Q: The target is a RING-type domain-containing protein from Caenorhabditis tropicalis: MSSRDARSSTRRLNALRAQLEEAKMIEEEVMRENRALKDEMVRTAAELERINKKKEALLECPVCMRSFNGADQVPILLKCSHTVCGSCMVELVHMAWTKLEQKTDQVDINCPSCRCKNSNLPHPLNPWLLRKNKDVLEFFRATQ

The starting nanobody is: EVQLVESGGGLVQAGGSLRLSCVASGITLGSKLMAWYRQPPGNERDWVATIYRGETNYADSVKGRFTVSRDNAKNTLYLQMNSLEPEDTATYYCWDPYRNIWGQGTLVTVSS

A model of the two together, with the target as the first chain:
């Protein structure tokens, strides 16, 4: 093998090594990009799940988990701006009344979401005389 | 159509007894909170008794004399009234608070 042939073979071998190293660097970059995309997909899926849970909470009573309606699930707006259905309000007021040492015509309850006090509720409760969440009622009527 | 229909009222002497019935249609009473009210002549409706699941509660004026019960097979709410007094004279109503539905009432008159 001549010295010319040995130098020519060495130059070709070094060129192949450079190509291999470039391919490794590209593969590593692609793997990092793939990992970053997977991480973004996980974050996006988690955000979508958070948004969907928020939507369900606006359309469902936080106590019984049943959908609001214009009948026995009428959305009652508490002074703390939380909403509870009429059926759950009836039962919350009754249970609070039974715990009183001296039975009065009125009771206080705590909001089941934030514990804010709601005072002077009559027992037994007629929830139809209470303030309604009109935004929830409008959404219910619009989706019918 | 949801309806409540009371019956069993009438004229009775003081110390006597009556049993009122409230038949529900269009809903199942089940374990729901139900109430009896009464309206004395010329007065507002007054709460008498409440039943919720297996628990009963009574106004002080009727405690020990009145008993509320229900028969789910007949979808019927009852009010047993004993030791009746002239002050018990009223129209008696059953009430579904969930839908705010009242019966038409049944008159009880207690004579002295």
């Amino acid at each position: 093998m001549s010295s010319r042939d040995a130098r020519s073979s060495t130059r070709r071998l070094n060129a192949l090594r450079a190509q291999l190293e470039e391919a490794k660097m590209i593969e590593e970059e692609v793997m990092r990009e793939n990992r970053a995309l997977k991480d973004e997909m996980v974050r996006t899926a988690a955000e979508l799940e958070r948004i969907n849970k928020k939507k369900e909470a606006l359309l469902e009573c936080p106590v019984c988990m049943r959908s609001f309606n214009g009948a026995d699930q009428v959305p009652i707006l508490l002074k703390c701006s939380h909403t509870v259905c009429g059926s759950c309000m009836v039962e919350l007021v009754h249970m609070a009344w039974t715990k009183l040492e001296q039975k009065t015509d009125q009771v206080d309850i705590n909001c089941p979401s934030c514990r804010c006090k709601n005072s002077n509720l009559p027992h037994p409760l007629n929830p139809w005389l209470l303030r309604k969440n009109k935004d929830v009622l409008e959404f219910f009527r619009a989706t019918q | 159509e949801v309806q409540l229909v009371e019956s069993g009222g009438g004229l009775v002497q003081a110390g006597g007894s009556l049993r009122l019935s409230c038949v529900a249609s269009g809903i199942t009473l089940g374990s729901k909170l139900m109430a009896w009210y009464r309206q004395p002549p010329g007065n507002e409706r007054d709460w008498v008794a409440t039943i919720y699941r297996g628990e009963t509660n009574y106004a002080d004026s009727v405690k020990g004399r009145f008993t509320v019960s229900r028969d789910n097979a007949k979808n019927t709410l009852y009010l047993q009234m004993n030791s009746l007094e002239p002050e018990d004279t009223a129209t008696y109503y059953c009430w579904d608070p969930y839908r705010n539905i009242w019966g038409q009432g049944t008159l009880v008159t207690v004579s002295s």

A: All structures and outcomes discussed here are computed, not measured.

Q: The first step is Y98V, in the nanobody's CDR3, numbering sequentially along each chain. What happens?

A: The modelled interface deteriorates sharply. Tyr98 rests against the target's helical Ser87, Val90 and Glu91, and hydrogen-bonds to Glu91. Valine is much shorter and has no hydroxyl, so it probably cannot replace those contacts, though the variant has no reliable pose to inspect. The starting design remains the template.

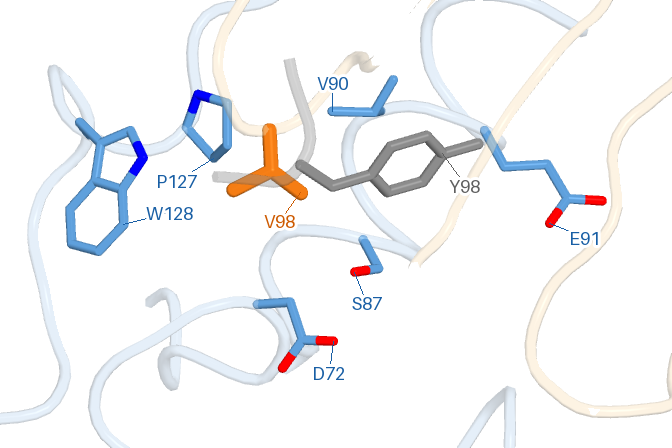
Y98V near target Ser87, Val90 and Glu91, with the old side chain gray, the new one orange and target residues blue. Throughout, dashed lines are the polar contacts of just the one model drawn; some don't hold up in repeat predictions, and the text doesn't count them.

Q: What about Y98W?

A: This is predicted to weaken binding greatly, and no convincing pose emerges. Tryptophan is still aromatic, but its broader ring system may fit poorly and cannot put a hydrogen-bond donor where tyrosine does.

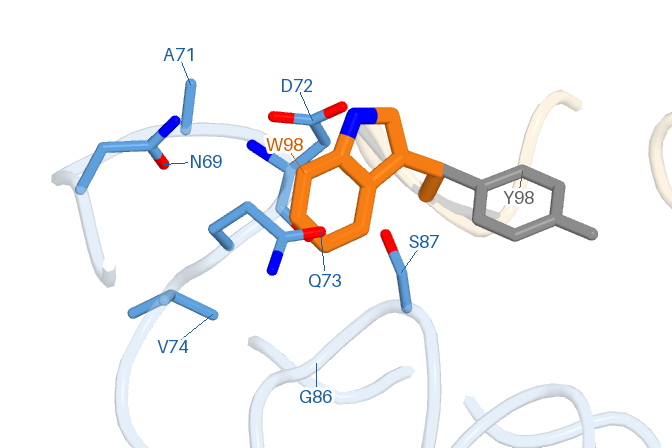
Y98W laid onto the earlier pose, near target Asp72, Gly86 and Ser87.

Q: How does L33V, in CDR1, fare?

A: The modelled interface deteriorates. Leu33 lies against the target's Val90 and His94. Valine is also hydrophobic but may be too short to cover them; the variant's placement is too uncertain to tell.

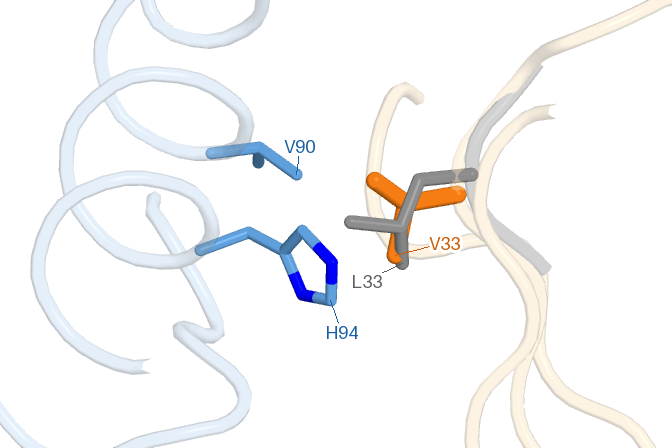
L33V beside target Val90 and His94.

Q: And L33M?

A: Predicted binding weakens greatly, again without a trustworthy pose. Methionine is longer, unbranched and more flexible. Together with the valine result, this suggests that the patch at target Val90 and His94 favors leucine's particular shape.

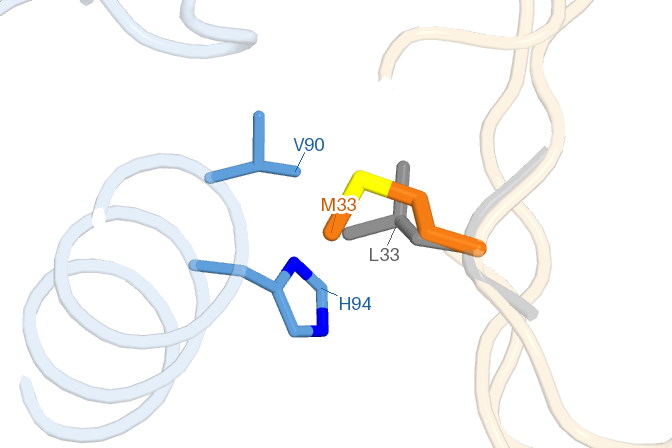
L33M beside target Val90 and His94.

Q: What does Y52F do in CDR2?

A: It is predicted to strengthen binding, and it enters the template. Tyr52 packs against the target's Glu91 and His94 and hydrogen-bonds to Glu91. Phe52 keeps the packing and gives up the bond, so the ring seems to be what matters. The contacts alone do not explain the gain, though a partly buried hydroxyl can cost more in lost hydration than its bond repays.

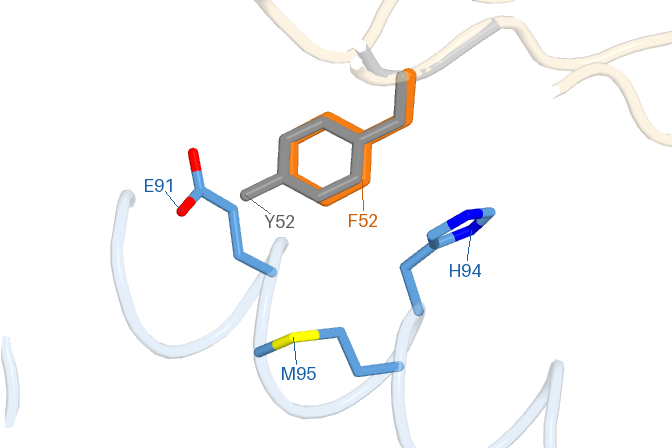
Y52F with target Glu91, His94 and Met95.

Q: What comes of T50I, also in CDR2?

A: The modelled interface improves. Thr50 touches only the target's His94, while Ile50 also reaches Pro124 in a target loop. Elsewhere, binder Phe52 gains contact with target Met95, and binder Trp95 loses contact with target Leu125. Isoleucine keeps threonine's branching but is larger and nonpolar, which plausibly fills the space between helix and loop better. The template now carries Y52F and T50I.

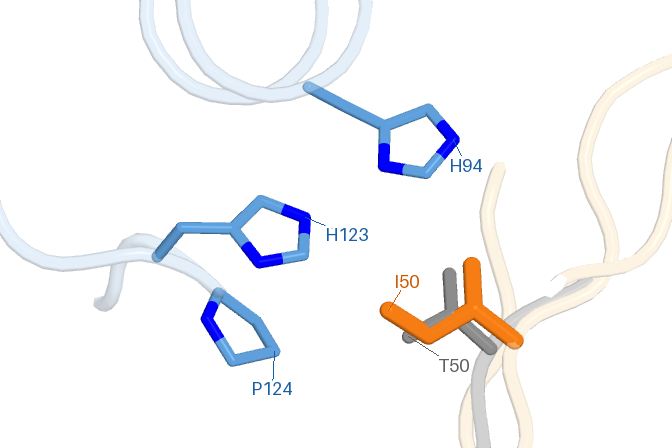
T50I with target His94, His123 and Pro124.

Q: On that template, what is the effect of Y98Q?

A: It is predicted to weaken binding severely. Here Tyr98 packs against the target's Ser87 and Glu91 and still hydrogen-bonds to Glu91. Glutamine can donate hydrogen bonds too, but yields no dependable pose, perhaps because its flexible chain cannot replace a rigid ring.

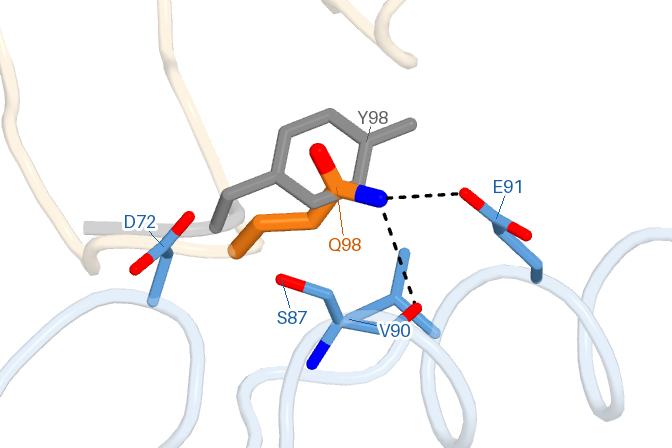
Y98Q near target Ser87, Val90 and Glu91.

Q: And R99P, next door in CDR3?

A: The modelled interface deteriorates badly, leaving the binder's position unresolved. Arg99 lies against Asp72 in a target loop and forms a salt bridge with it. Proline removes the positive charge and constrains the backbone, and either could account for the loss.

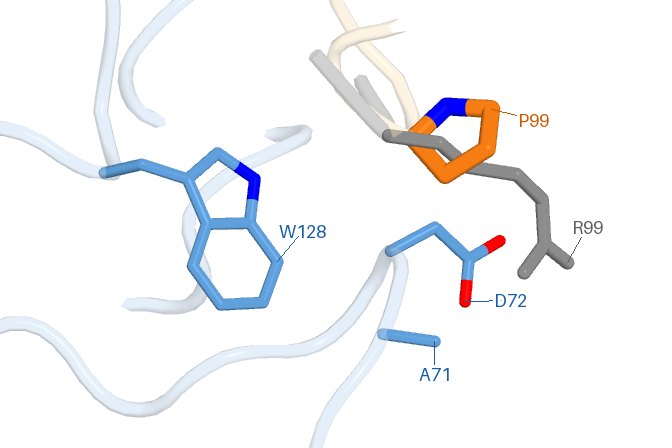
R99P laid onto the earlier pose, near target Ala71, Asp72 and Trp128.

Q: How does Y98V behave with the two CDR2 changes present?

A: Predicted binding is again far weaker, but this time there is a pose to read. Val98 touches the target's Asp72 and Ser87, losing both the packing and the hydrogen bond with Glu91. Binder Asn100 also loses its hydrogen bond to target Asn126, which suggests the disturbance spreads along CDR3.

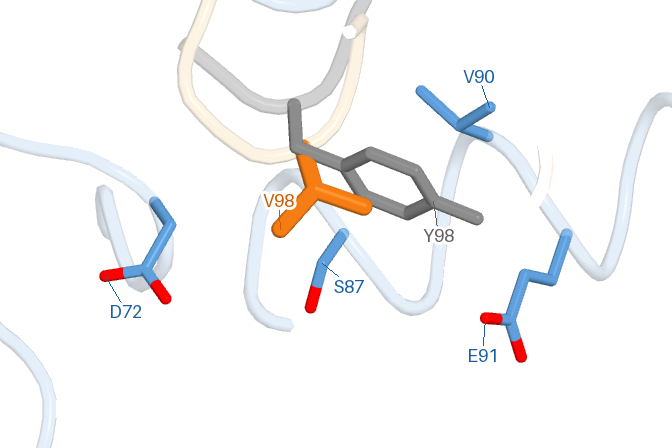
Y98V with target Asp72, Ser87 and Glu91.

Q: What happens with P97I, in the same loop?

A: There is a large deterioration in the modelled interface. Ile97 contacts the target's Val90 just as Pro97 does, yet the bond from binder Asn100 to target Asn126 disappears. Proline's rigid ring may hold CDR3 in a shape that positions its neighbors.

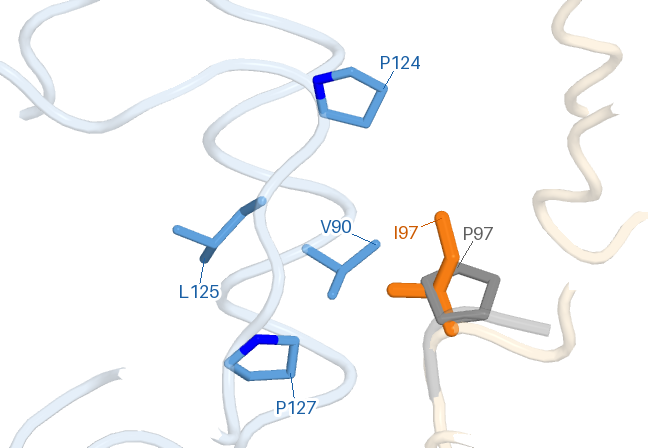
P97I with target Val90, Leu125 and Pro127.

Q: Back in CDR1, what about L33R?

A: The change is predicted to weaken binding greatly, and the complex has no credible pose. It puts a long, charged side chain where leucine covers the target's Val90 and His94. Like valine and methionine, arginine probably fits that patch poorly, and its charge would be costly to bury.

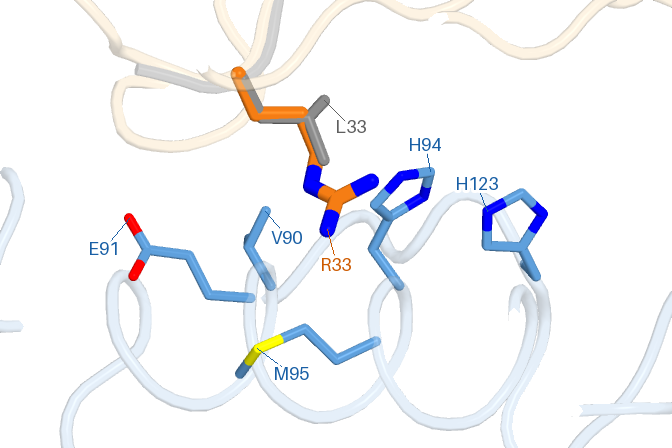
L33R laid onto the earlier pose, near target Val90, Glu91 and His94.

Q: What does N100D do in CDR3?

A: The modelled interface deteriorates steeply, with no reliable placement of the binder. Asn100 hydrogen-bonds to the target's Asn126 and rests against its Trp128. Aspartate is nearly the same shape, but its side chain is negative and cannot donate a hydrogen bond, so the site appears to prefer a neutral amide.

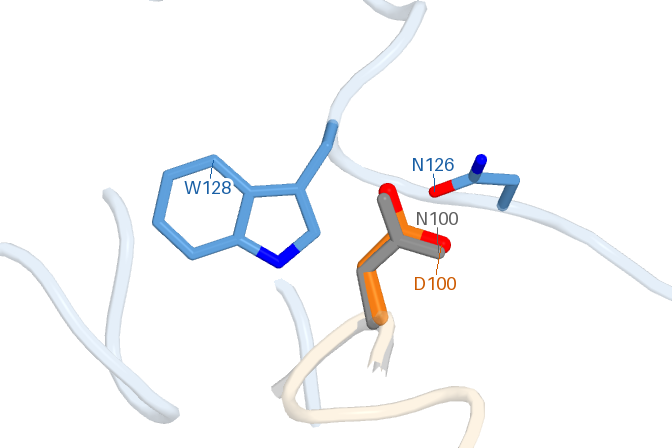
N100D laid onto the earlier pose, beside target Asn126 and Trp128.

Q: And P97E?

A: Much weaker binding is predicted, and the pose is uncertain. As with isoleucine, the loop loses proline's constraint, the likely common cause. Glutamate also brings a charge to the spot where proline meets the target's hydrophobic Val90.

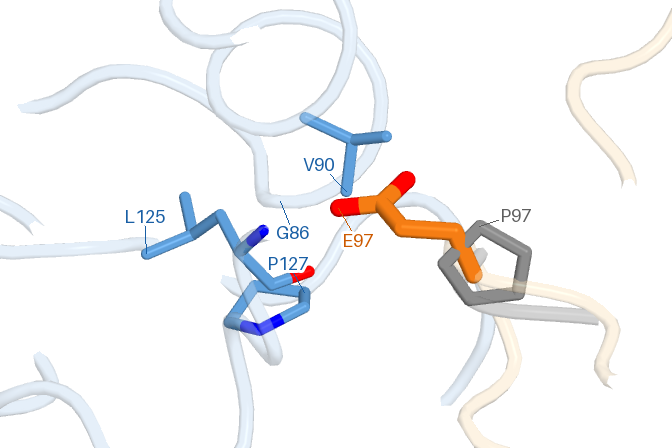
P97E laid onto the earlier pose, near target Val90, Leu125 and Pro127.

Q: How does I50H turn out in CDR2?

A: The modelled interface deteriorates greatly. His50 hydrogen-bonds to the target's His94 and packs against His94 and Met95, but loses isoleucine's contact with Pro124, and the whole binder shifts.

Binder Leu33 trades target Val90 for Glu91, and framework Trp47 trades target Pro124 for Thr98. Binder Phe52 leaves target His94, while binder Trp95 picks up target Pro124. The new hydrogen bond apparently does not make up for the rearranged packing, and a polar ring seems to suit this space less than an aliphatic chain.

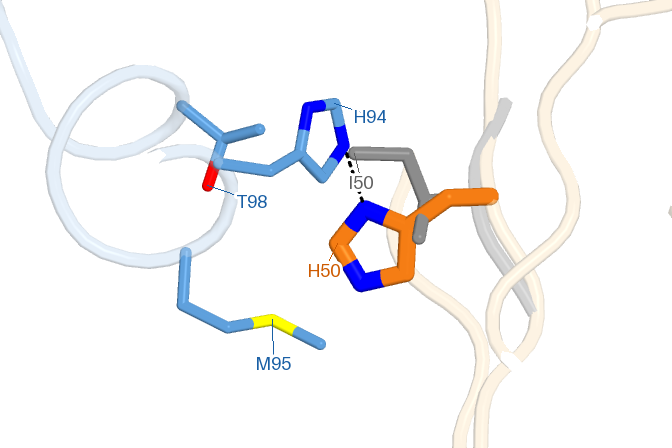
I50H with target His94, Met95 and Thr98, the old binder laid onto the new pose.

Q: What is the result of Y98T?

A: It is predicted to weaken binding. Thr98 touches the target's Asp72 and Ser87 and makes a backbone hydrogen bond to Trp128, but loses tyrosine's contacts with Glu91. The backbone bond may offer partial compensation, since the loss is smaller than with the similarly shaped valine.

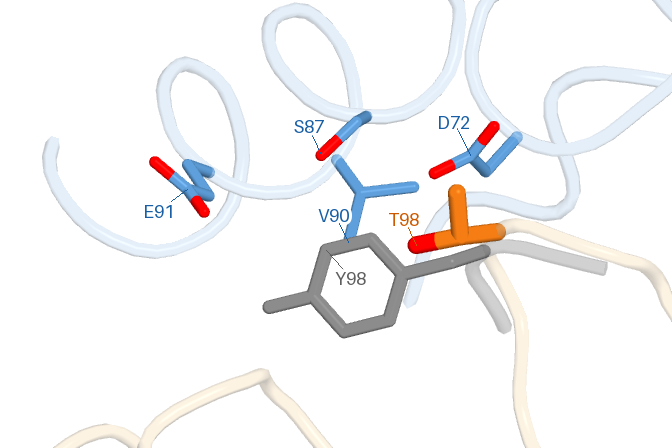
Y98T with target Asp72, Ser87 and Glu91.

Q: And Y98S?

A: The modelled interface deteriorates here too. Like threonine, Ser98 meets the target's Asp72 and Ser87 and forms a backbone hydrogen bond to Trp128. Binder Asn57, in CDR2, also gains a hydrogen bond to target His94. These additions seem not to replace tyrosine's hold on Glu91, so Tyr98 stays.

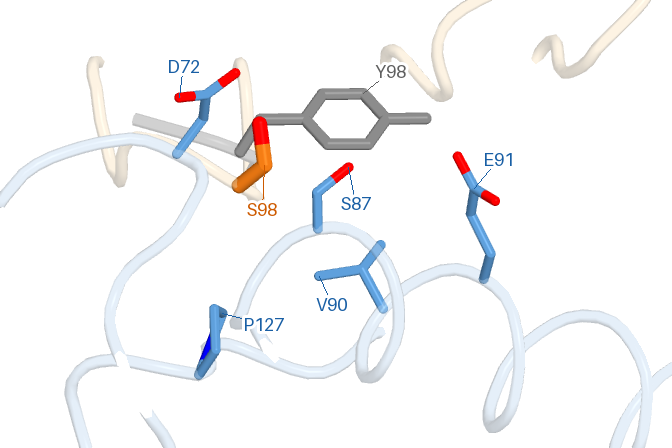
Y98S with target Asp72, Ser87 and Glu91.

Q: Which design comes out best overall?

A: The template carrying Y52F and T50I. It is predicted to bind far more strongly than the starting nanobody, and its interface is modelled with confidence.

Its sequence is: EVQLVESGGGLVQAGGSLRLSCVASGITLGSKLMAWYRQPPGNERDWVAIIFRGETNYADSVKGRFTVSRDNAKNTLYLQMNSLEPEDTATYYCWDPYRNIWGQGTLVTVSS

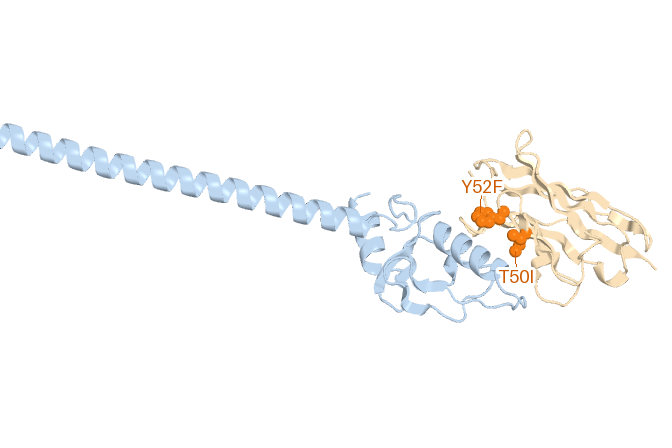
The whole final complex, with the target pale blue, the binder pale orange and the side chains changed by T50I and Y52F as orange spheres.

Q: What does this target want from a binder?

A: The predictions favor well-fitted nonpolar side chains around the target's His94. On the binder, that means leucine at 33 against target Val90 and His94, isoleucine at 50 spanning His94 and Pro124, and phenylalanine at 52 over Glu91, His94 and Met95. Binder Trp47 and Asn57 also meet target Trp97, and binder Trp95 meets target Asn126, but no step tests them.

In CDR3, the predictions favor keeping Pro97 against target Val90, Tyr98 for packing and hydrogen bonding at target Glu91, Arg99 for the salt bridge to target Asp72, and Asn100 beside target Asn126 and Trp128.

They disfavor charges at binder positions 33, 97 and 100, histidine at 50, proline at 99 and every tested substitute for Tyr98. Even conservative swaps for Leu33 or Pro97's hydrophobic contact fare poorly. An extra hydrogen bond is no guarantee either: the modelled interface improves when position 52 gives one up and keeps its packing, and deteriorates when position 50 gains one while the packing around it shifts.